# Tuning a minibinder against an archaeal DUF302 protein

The target, a DUF302 domain-containing protein from Candidatus Woesearchaeota archaeon: MLQQQQMIEWTKLYIQSKDAFLKEIQNLSQNEEWHLIANLKNGTRRLYLAQEHLNTEILLPKLGTEPVFVIVNNSKQSFNELVDHWNELKTFPKLCIVFVNPDSDLEKKWLIYPYTHDRISDPQSLKLGLKTLFETVRETK

The starting minibinder, 63 residues long: MTEEEIEELTEEIVMILAQILGELFPDDPDLVIEIVLIIKRILREFLYRVSGLSPRHHHRHRQ

Folding the sequences together gives this model.
Amino acid sequence: MLQQQQMIEWTKLYIQSKDAFLKEIQNLSQNEEWHLIANLKNGTRRLYLAQEHLNTEILLPKLGTEPVFVIVNNSKQSFNELVDHWNELKTFPKLCIVFVNPDSDLEKKWLIYPYTHDRISDPQSLKLGLKTLFETVRETK
Amino acid sequence: MTEEEIEELTEEIVMILAQILGELFPDDPDLVIEIVLIIKRILREFLYRVSGLSPRHHHRHRQ
């Protein structure tokens, strides 16, 4: 399980790796609200928040119209929080939650876009789809 | 494949696809949704056809 500082470091490497081809990012910064901010060459930004476990009480008031990426450990606690608060999370079109476990011998991360995934899944199959993604990465703990 | 197996596989593939496309187009979720739904429809139709079954659109479409 990553501690918050380790998750911020992982996120920085993840952002740089994704940007290696398209080179969309002008610079990385941070402030009191966001652990990392990717400032894009086109004048927009992407906002990053690291939480050891998903905490929707802290997250939801911070969400708006800009892309937000929440990095969390791939724990059962975080998965349950996602499922339990799905109806609130799915209302933010540019929200992504990234579940990570660098020690996984399977995939190391999976991503969920609650707005998108809610609109492409049949309601009866949504939990199965979420469980499938969760199981692609070894559970933390 | 049975109908249940087709629907489960379709859902699994669609969830993974949305993950991939969302990462490619993080600023345009409605584009991702549009693309994924088109692919979902084609995939279901293909799986039903190769299984010798007809797609069910919830039992309401049978009559």

The site centres on the target's H117 and I120. Binder helix 1 runs from target S121 and S125, past L133, to L111 and Y113. Helix 2 covers target Y115, T116 and I120 and reaches the acidic D122.

All structures and binding effects here are computed, not measured. Each candidate adds binder substitutions to the reference, the best design so far, beginning with the starting sequence.

## Candidate 1

With E11D, A18R and V36A, computed binding goes down sharply. The original residues touch target S121 and S125, H117, and I120, respectively. Arginine may be too large for alanine's space, but the complex cannot be modelled reliably, so the cause stays open.

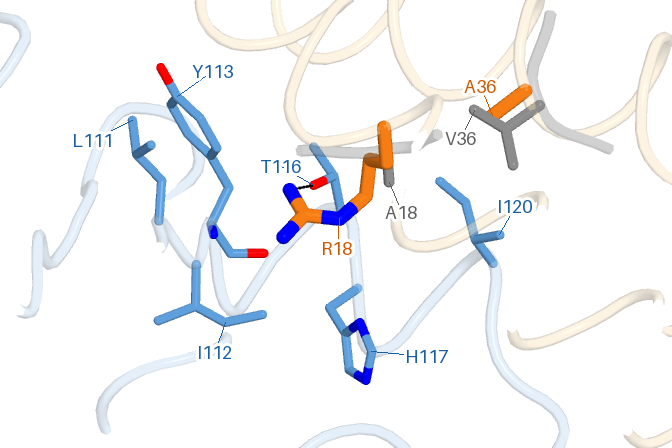
A18R and V36A near target H117 and I120, with old side chains gray, new ones orange and target residues blue. Each close-up shows one of several predicted models, with close polar atoms joined by dashes; a bond that most other predictions lack is treated as absent in the text.

## Candidate 2

G22A and I33L send computed binding far down. Alanine rests against target Y113 but lacks glycine's backbone hydrogen bond to it. In helix 2, leucine keeps most of isoleucine's contacts but loses target Y115. Backbone hydrogen bonds from binder M15 and E23 also vanish, suggesting that these small changes shift how the helices sit.

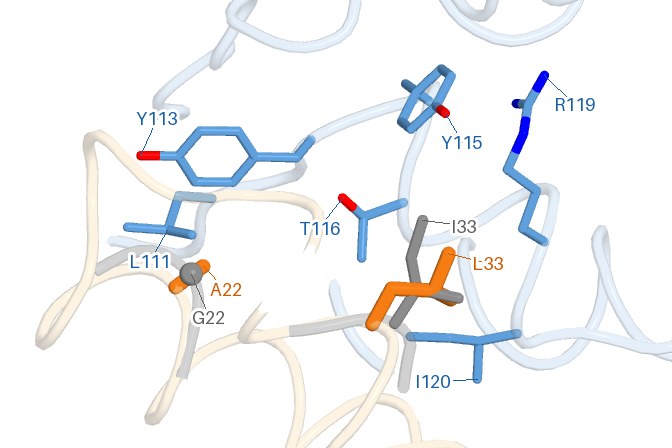
I33L and G22A beside target Y113, Y115, T116 and I120.

## Candidate 3

E11G, V14Y and V36Y bring a large drop in computed binding. Glycine has no side chain to reach target S121 and S125, and it tends to destabilize helices. Both tyrosines meet target I120, as the valines do, so their bulk finds no new partner.

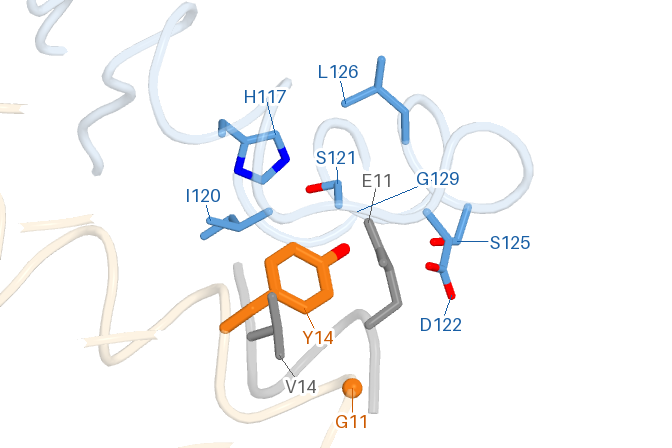
E11G and V14Y with target I120, S121 and S125.

## Candidate 4

After Q19F and I33W, computed binding falls steeply. No reliable arrangement emerges, leaving only the old contacts as clues. Phenylalanine cannot reproduce glutamine's hydrogen bond to the target L111 backbone, and tryptophan may overfill isoleucine's place among target Y115, T116, R119 and I120.

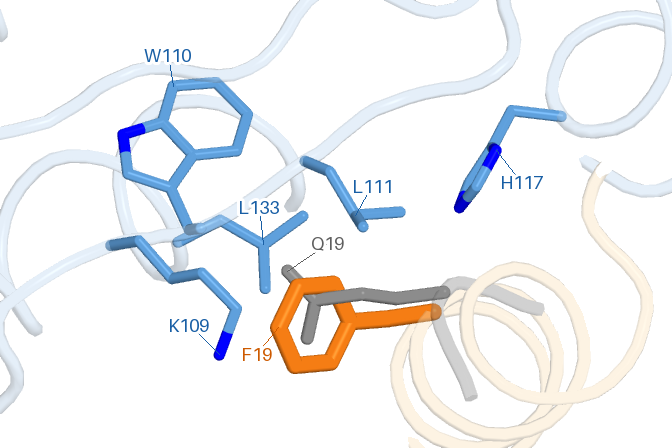
Q19F near target W110, L111 and L133.

## Candidate 5

With I16F and P26F, computed binding goes up. In the loop between the binder's helices, proline only grazes the target, whereas phenylalanine lies against target P67 and F69. Position 16 still just brushes target L133. Elsewhere, binder E23 gains a salt bridge to target K18, and binder V32 meets target T116.

Extra nonpolar contact plausibly helps, though neither substitution is tested alone. Both carry forward into the new reference.

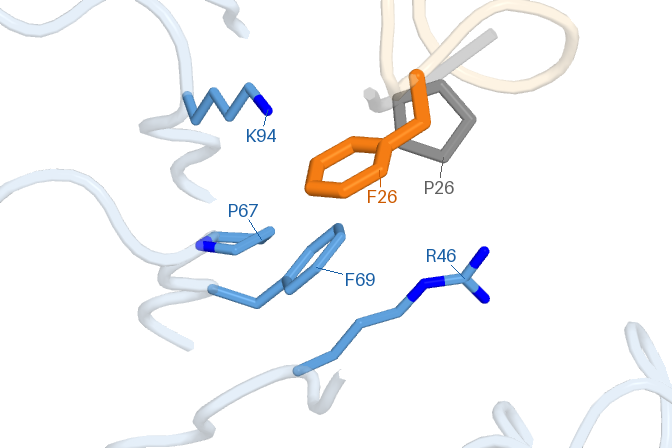
P26F beside target R46, P67, F69 and K94.

## Candidate 6

E7M, E12A and L37F lower computed binding. Methionine removes a negative charge near target D122, but alanine gives up most of the contact with target T132. Phenylalanine meets target I120, as leucine does, while binder A18 loses it. The lost packing may outweigh any relief from charge repulsion.

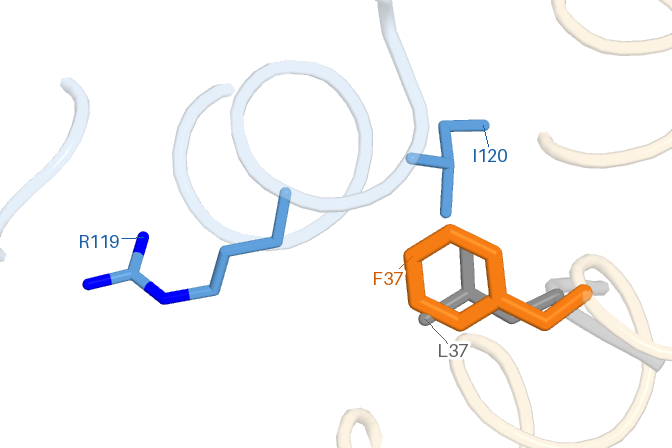
L37F next to target R119 and I120.

## Candidate 7

E7K, M15Y and A18Q take computed binding down a long way. Lysine finds no lasting partner. Tyrosine hydrogen-bonds to target S125 and glutamine to the target Y113 backbone, but position 15 loses target L130, and binder E11 loses its bond to target S121. New hydrogen bonds apparently cannot make up for a disturbed fit.

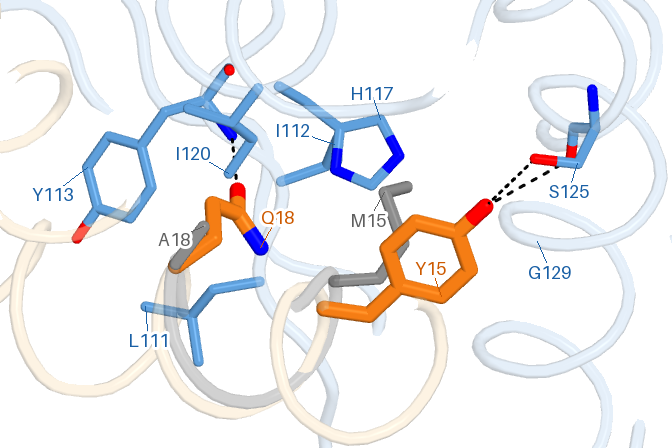
M15Y and A18Q among target Y113, H117, S125 and G129.

## Candidate 8

With M15N and H61S, computed binding goes down. Methionine spans target H117, G129, L130 and L133, while the shorter, polar asparagine reaches only H117 and L133. Position 61, in the binder's tail, has no stable contact either way, making M15N the likelier cause.

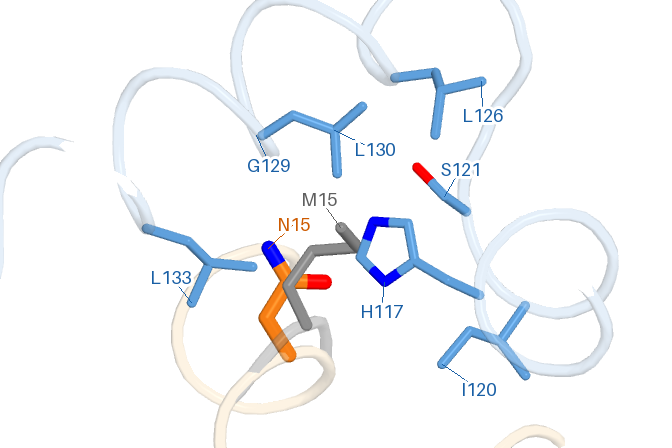
M15N facing target H117, G129, L130 and L133.

## Candidate 9

E11F, V14F and M15T cut computed binding heavily. Position 11 trades its hydrogen bond to target S121 for contact with target G129, and position 14 nearly lets go of target I120. Threonine misses target G129 and L130. Aromatic bulk nearby does not seem to replace methionine's reach.

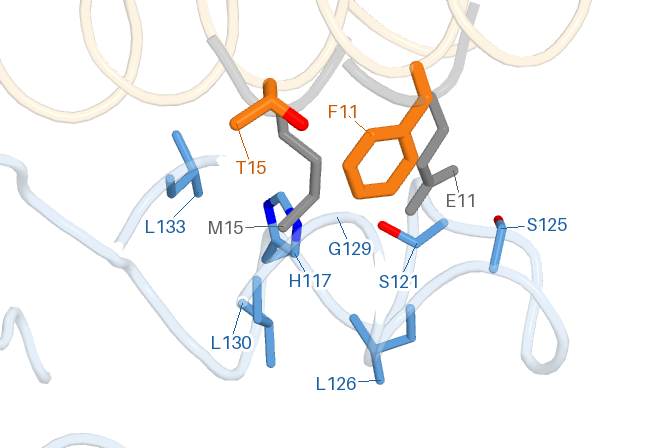
M15T and E11F with target H117, S121, G129 and L130.

## Candidate 10

E11H and H59Y leave computed binding about level. Histidine preserves glutamate's hydrogen bond to target S121 and its contact with target S125, suggesting that this job needs no negative charge. Tail position 59 stays unengaged, and the reference stands.

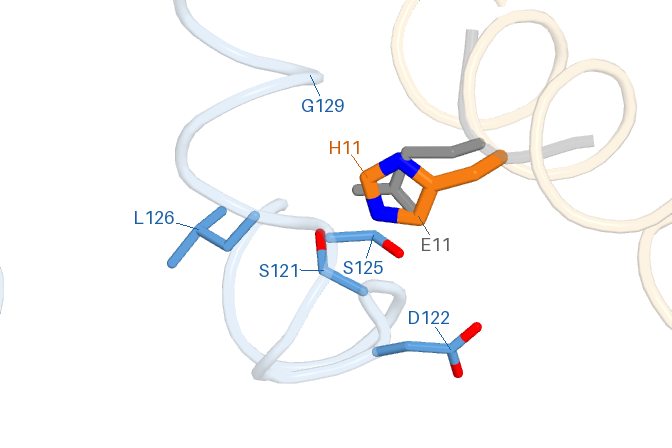
E11H beside target S121 and S125.

## Candidate 11

With E8Q, E11L and K40R, computed binding holds steady, so none is kept. Glutamine still touches target L128. Arginine retains the salt bridge to target D122 but not the bond to the target I120 backbone. Leucine loses the hydrogen bond to target S121, yet lies along target S125, L128 and G129, which may compensate.

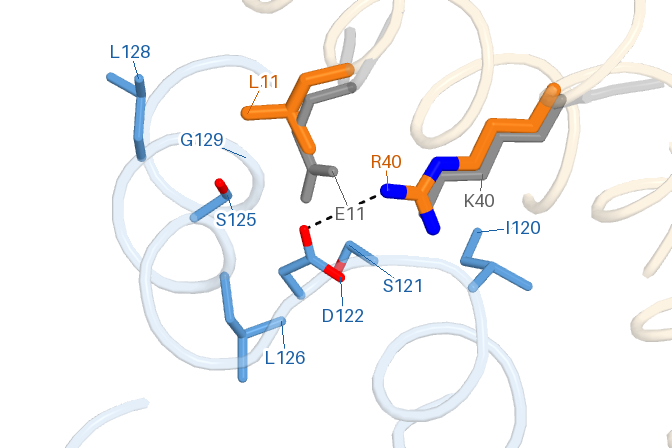
E11L and K40R near target I120, D122, S125 and L128.

## Candidate 12

Q19M and R62G make little difference to computed binding, and the reference stays. Methionine keeps contact with target W110 and L111 and adds L133, perhaps offsetting the lost hydrogen bond to the L111 backbone. Tail position 62 has no regular partner before or after.

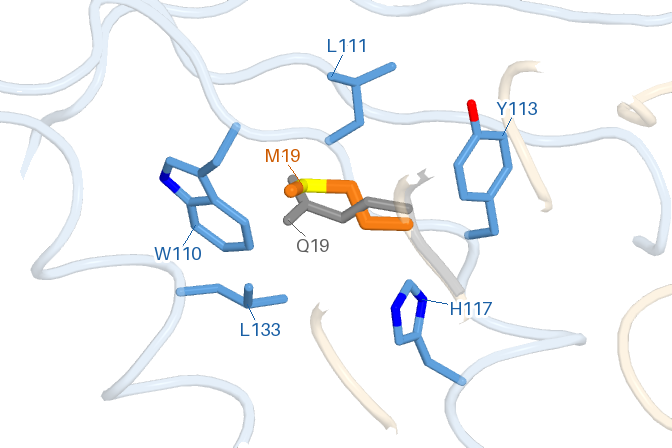
Q19M against target W110, L111 and L133.

## Candidate 13

E11Q, G22M and R62Q raise computed binding. Glutamine at 11 keeps the hydrogen bond to target S121 and adds one to the target S125 backbone; its amide can donate hydrogen bonds, which charged glutamate cannot. Methionine covers target Y113 and T116, where glycine offers almost nothing. Position 62 remains free.

Either helix 1 change could explain the gain, which comes despite some lost contacts at binder A18 and E23. All three substitutions join the reference.

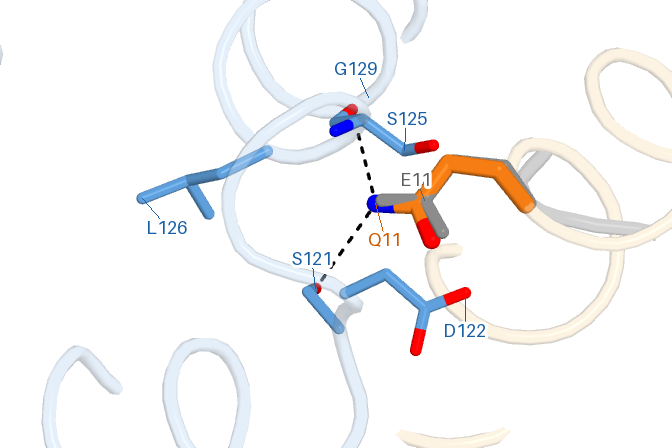
E11Q with target S121, D122 and S125.

## Candidate 14

After E12K, F26E and P29A, computed binding is essentially unchanged. Binder F26 has no lasting contact in the current reference, whereas glutamate forms salt bridges with target K18 and R46. Lysine touches target T132 without the former hydrogen bond, and alanine still meets target Y115. Gains and losses may cancel, and nothing is carried forward.

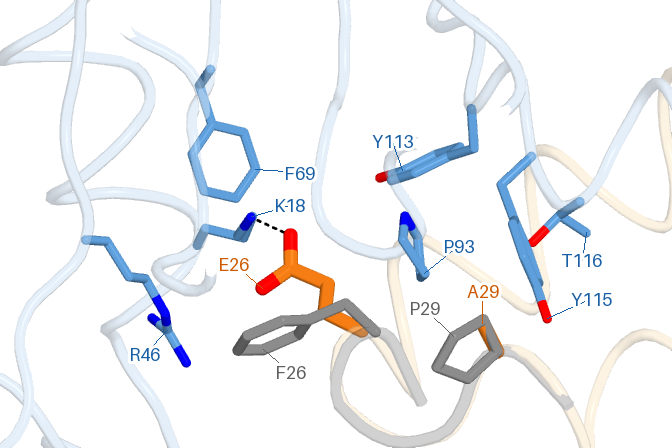
F26E and P29A near target K18, R46, F69 and Y115.

## Candidate 15

M15Q, D27W and P29F push computed binding far down. Phenylalanine adds contact with target P93 and K94, but tryptophan finds no stable partner. Glutamine, although close to methionine in length, loses target L130 while bonding to the target G129 backbone. That fits a pocket preferring a nonpolar occupant, though the other substitutions may contribute.

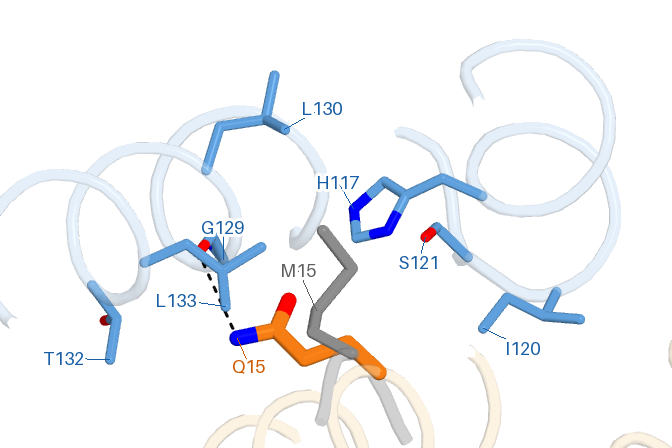
M15Q among target H117, G129, L130 and L133.

## Candidate 16

With Q19E and R44K, computed binding hardly moves, and the reference is retained. Glutamate, nearly the same shape as glutamine, keeps both the packing and the hydrogen bond at target L111. Position 44 gives up only a glancing contact with target D122.

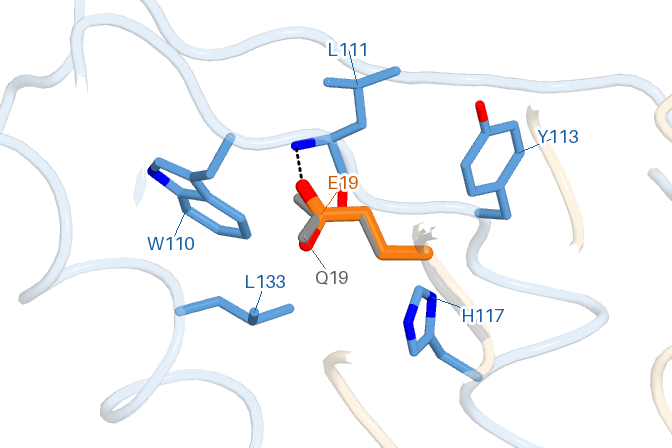
Q19E beside target W110 and L111.

## Candidate 17

M15V and F16N bring computed binding down. Short, branched valine reaches only target H117. Binder F16 lies against target T132, L133 and T136 in the current reference, and asparagine holds none of them. Both changes remove nonpolar packing, so either could be responsible.

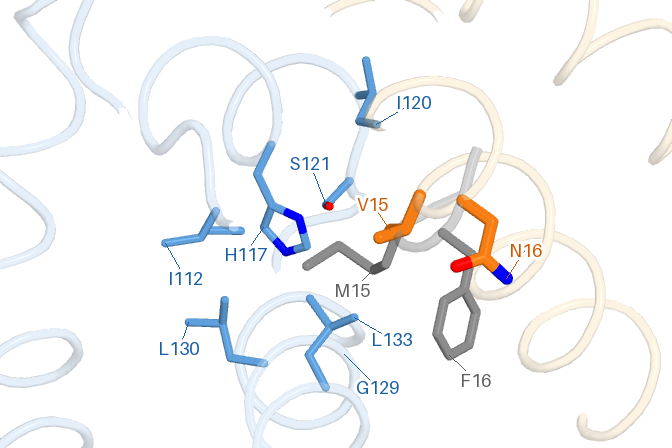
M15V and F16N with target H117, G129, L130 and L133.

## The resulting design

Candidate 13 is the best overall, carrying E11Q, I16F, G22M, P26F and R62Q. Its computed binding is far above that of the start, and its interface is predicted with confidence.

Its sequence: MTEEEIEELTQEIVMFLAQILMELFFDDPDLVIEIVLIIKRILREFLYRVSGLSPRHHHRHQQ

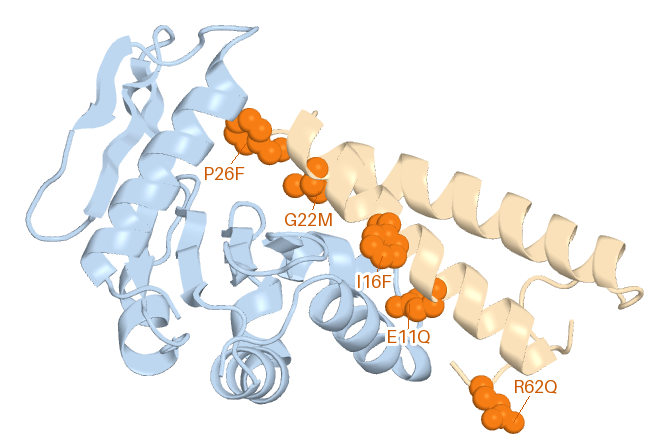
The whole final complex, with the target pale blue, the binder pale orange and side chains that differ from the start as orange spheres.

## What this target wants

The predictions favor a long, flexible, nonpolar side chain at binder position 15, reaching past target H117 to L130. Every replacement for methionine loses L130 and accompanies lower computed binding, although none is tested alone. The best design extends this packing with F16 against target T132, L133 and T136, and M22 against target Y113 and T116. On helix 2, it keeps aliphatic I33, V36 and L37 around target I120 and a positive charge at 40 facing target D122.

Other binder positions allow more choice. Position 11 appears to suit either hydrogen bonding to target S121, as with glutamine, or leucine's packing nearby. Position 19 accepts glutamine, glutamate or methionine against target L111, and loop position 26 accommodates phenylalanine or glutamate. The tail positions tried make no lasting contact.

The predictions argue against short, polar or aromatic replacements at 15. With less certainty, since the substitutions come in groups, they also disfavor larger residues at 18 and aromatic rings at 14, 33, 36 and 37, where the binder already fits closely around target H117 and I120.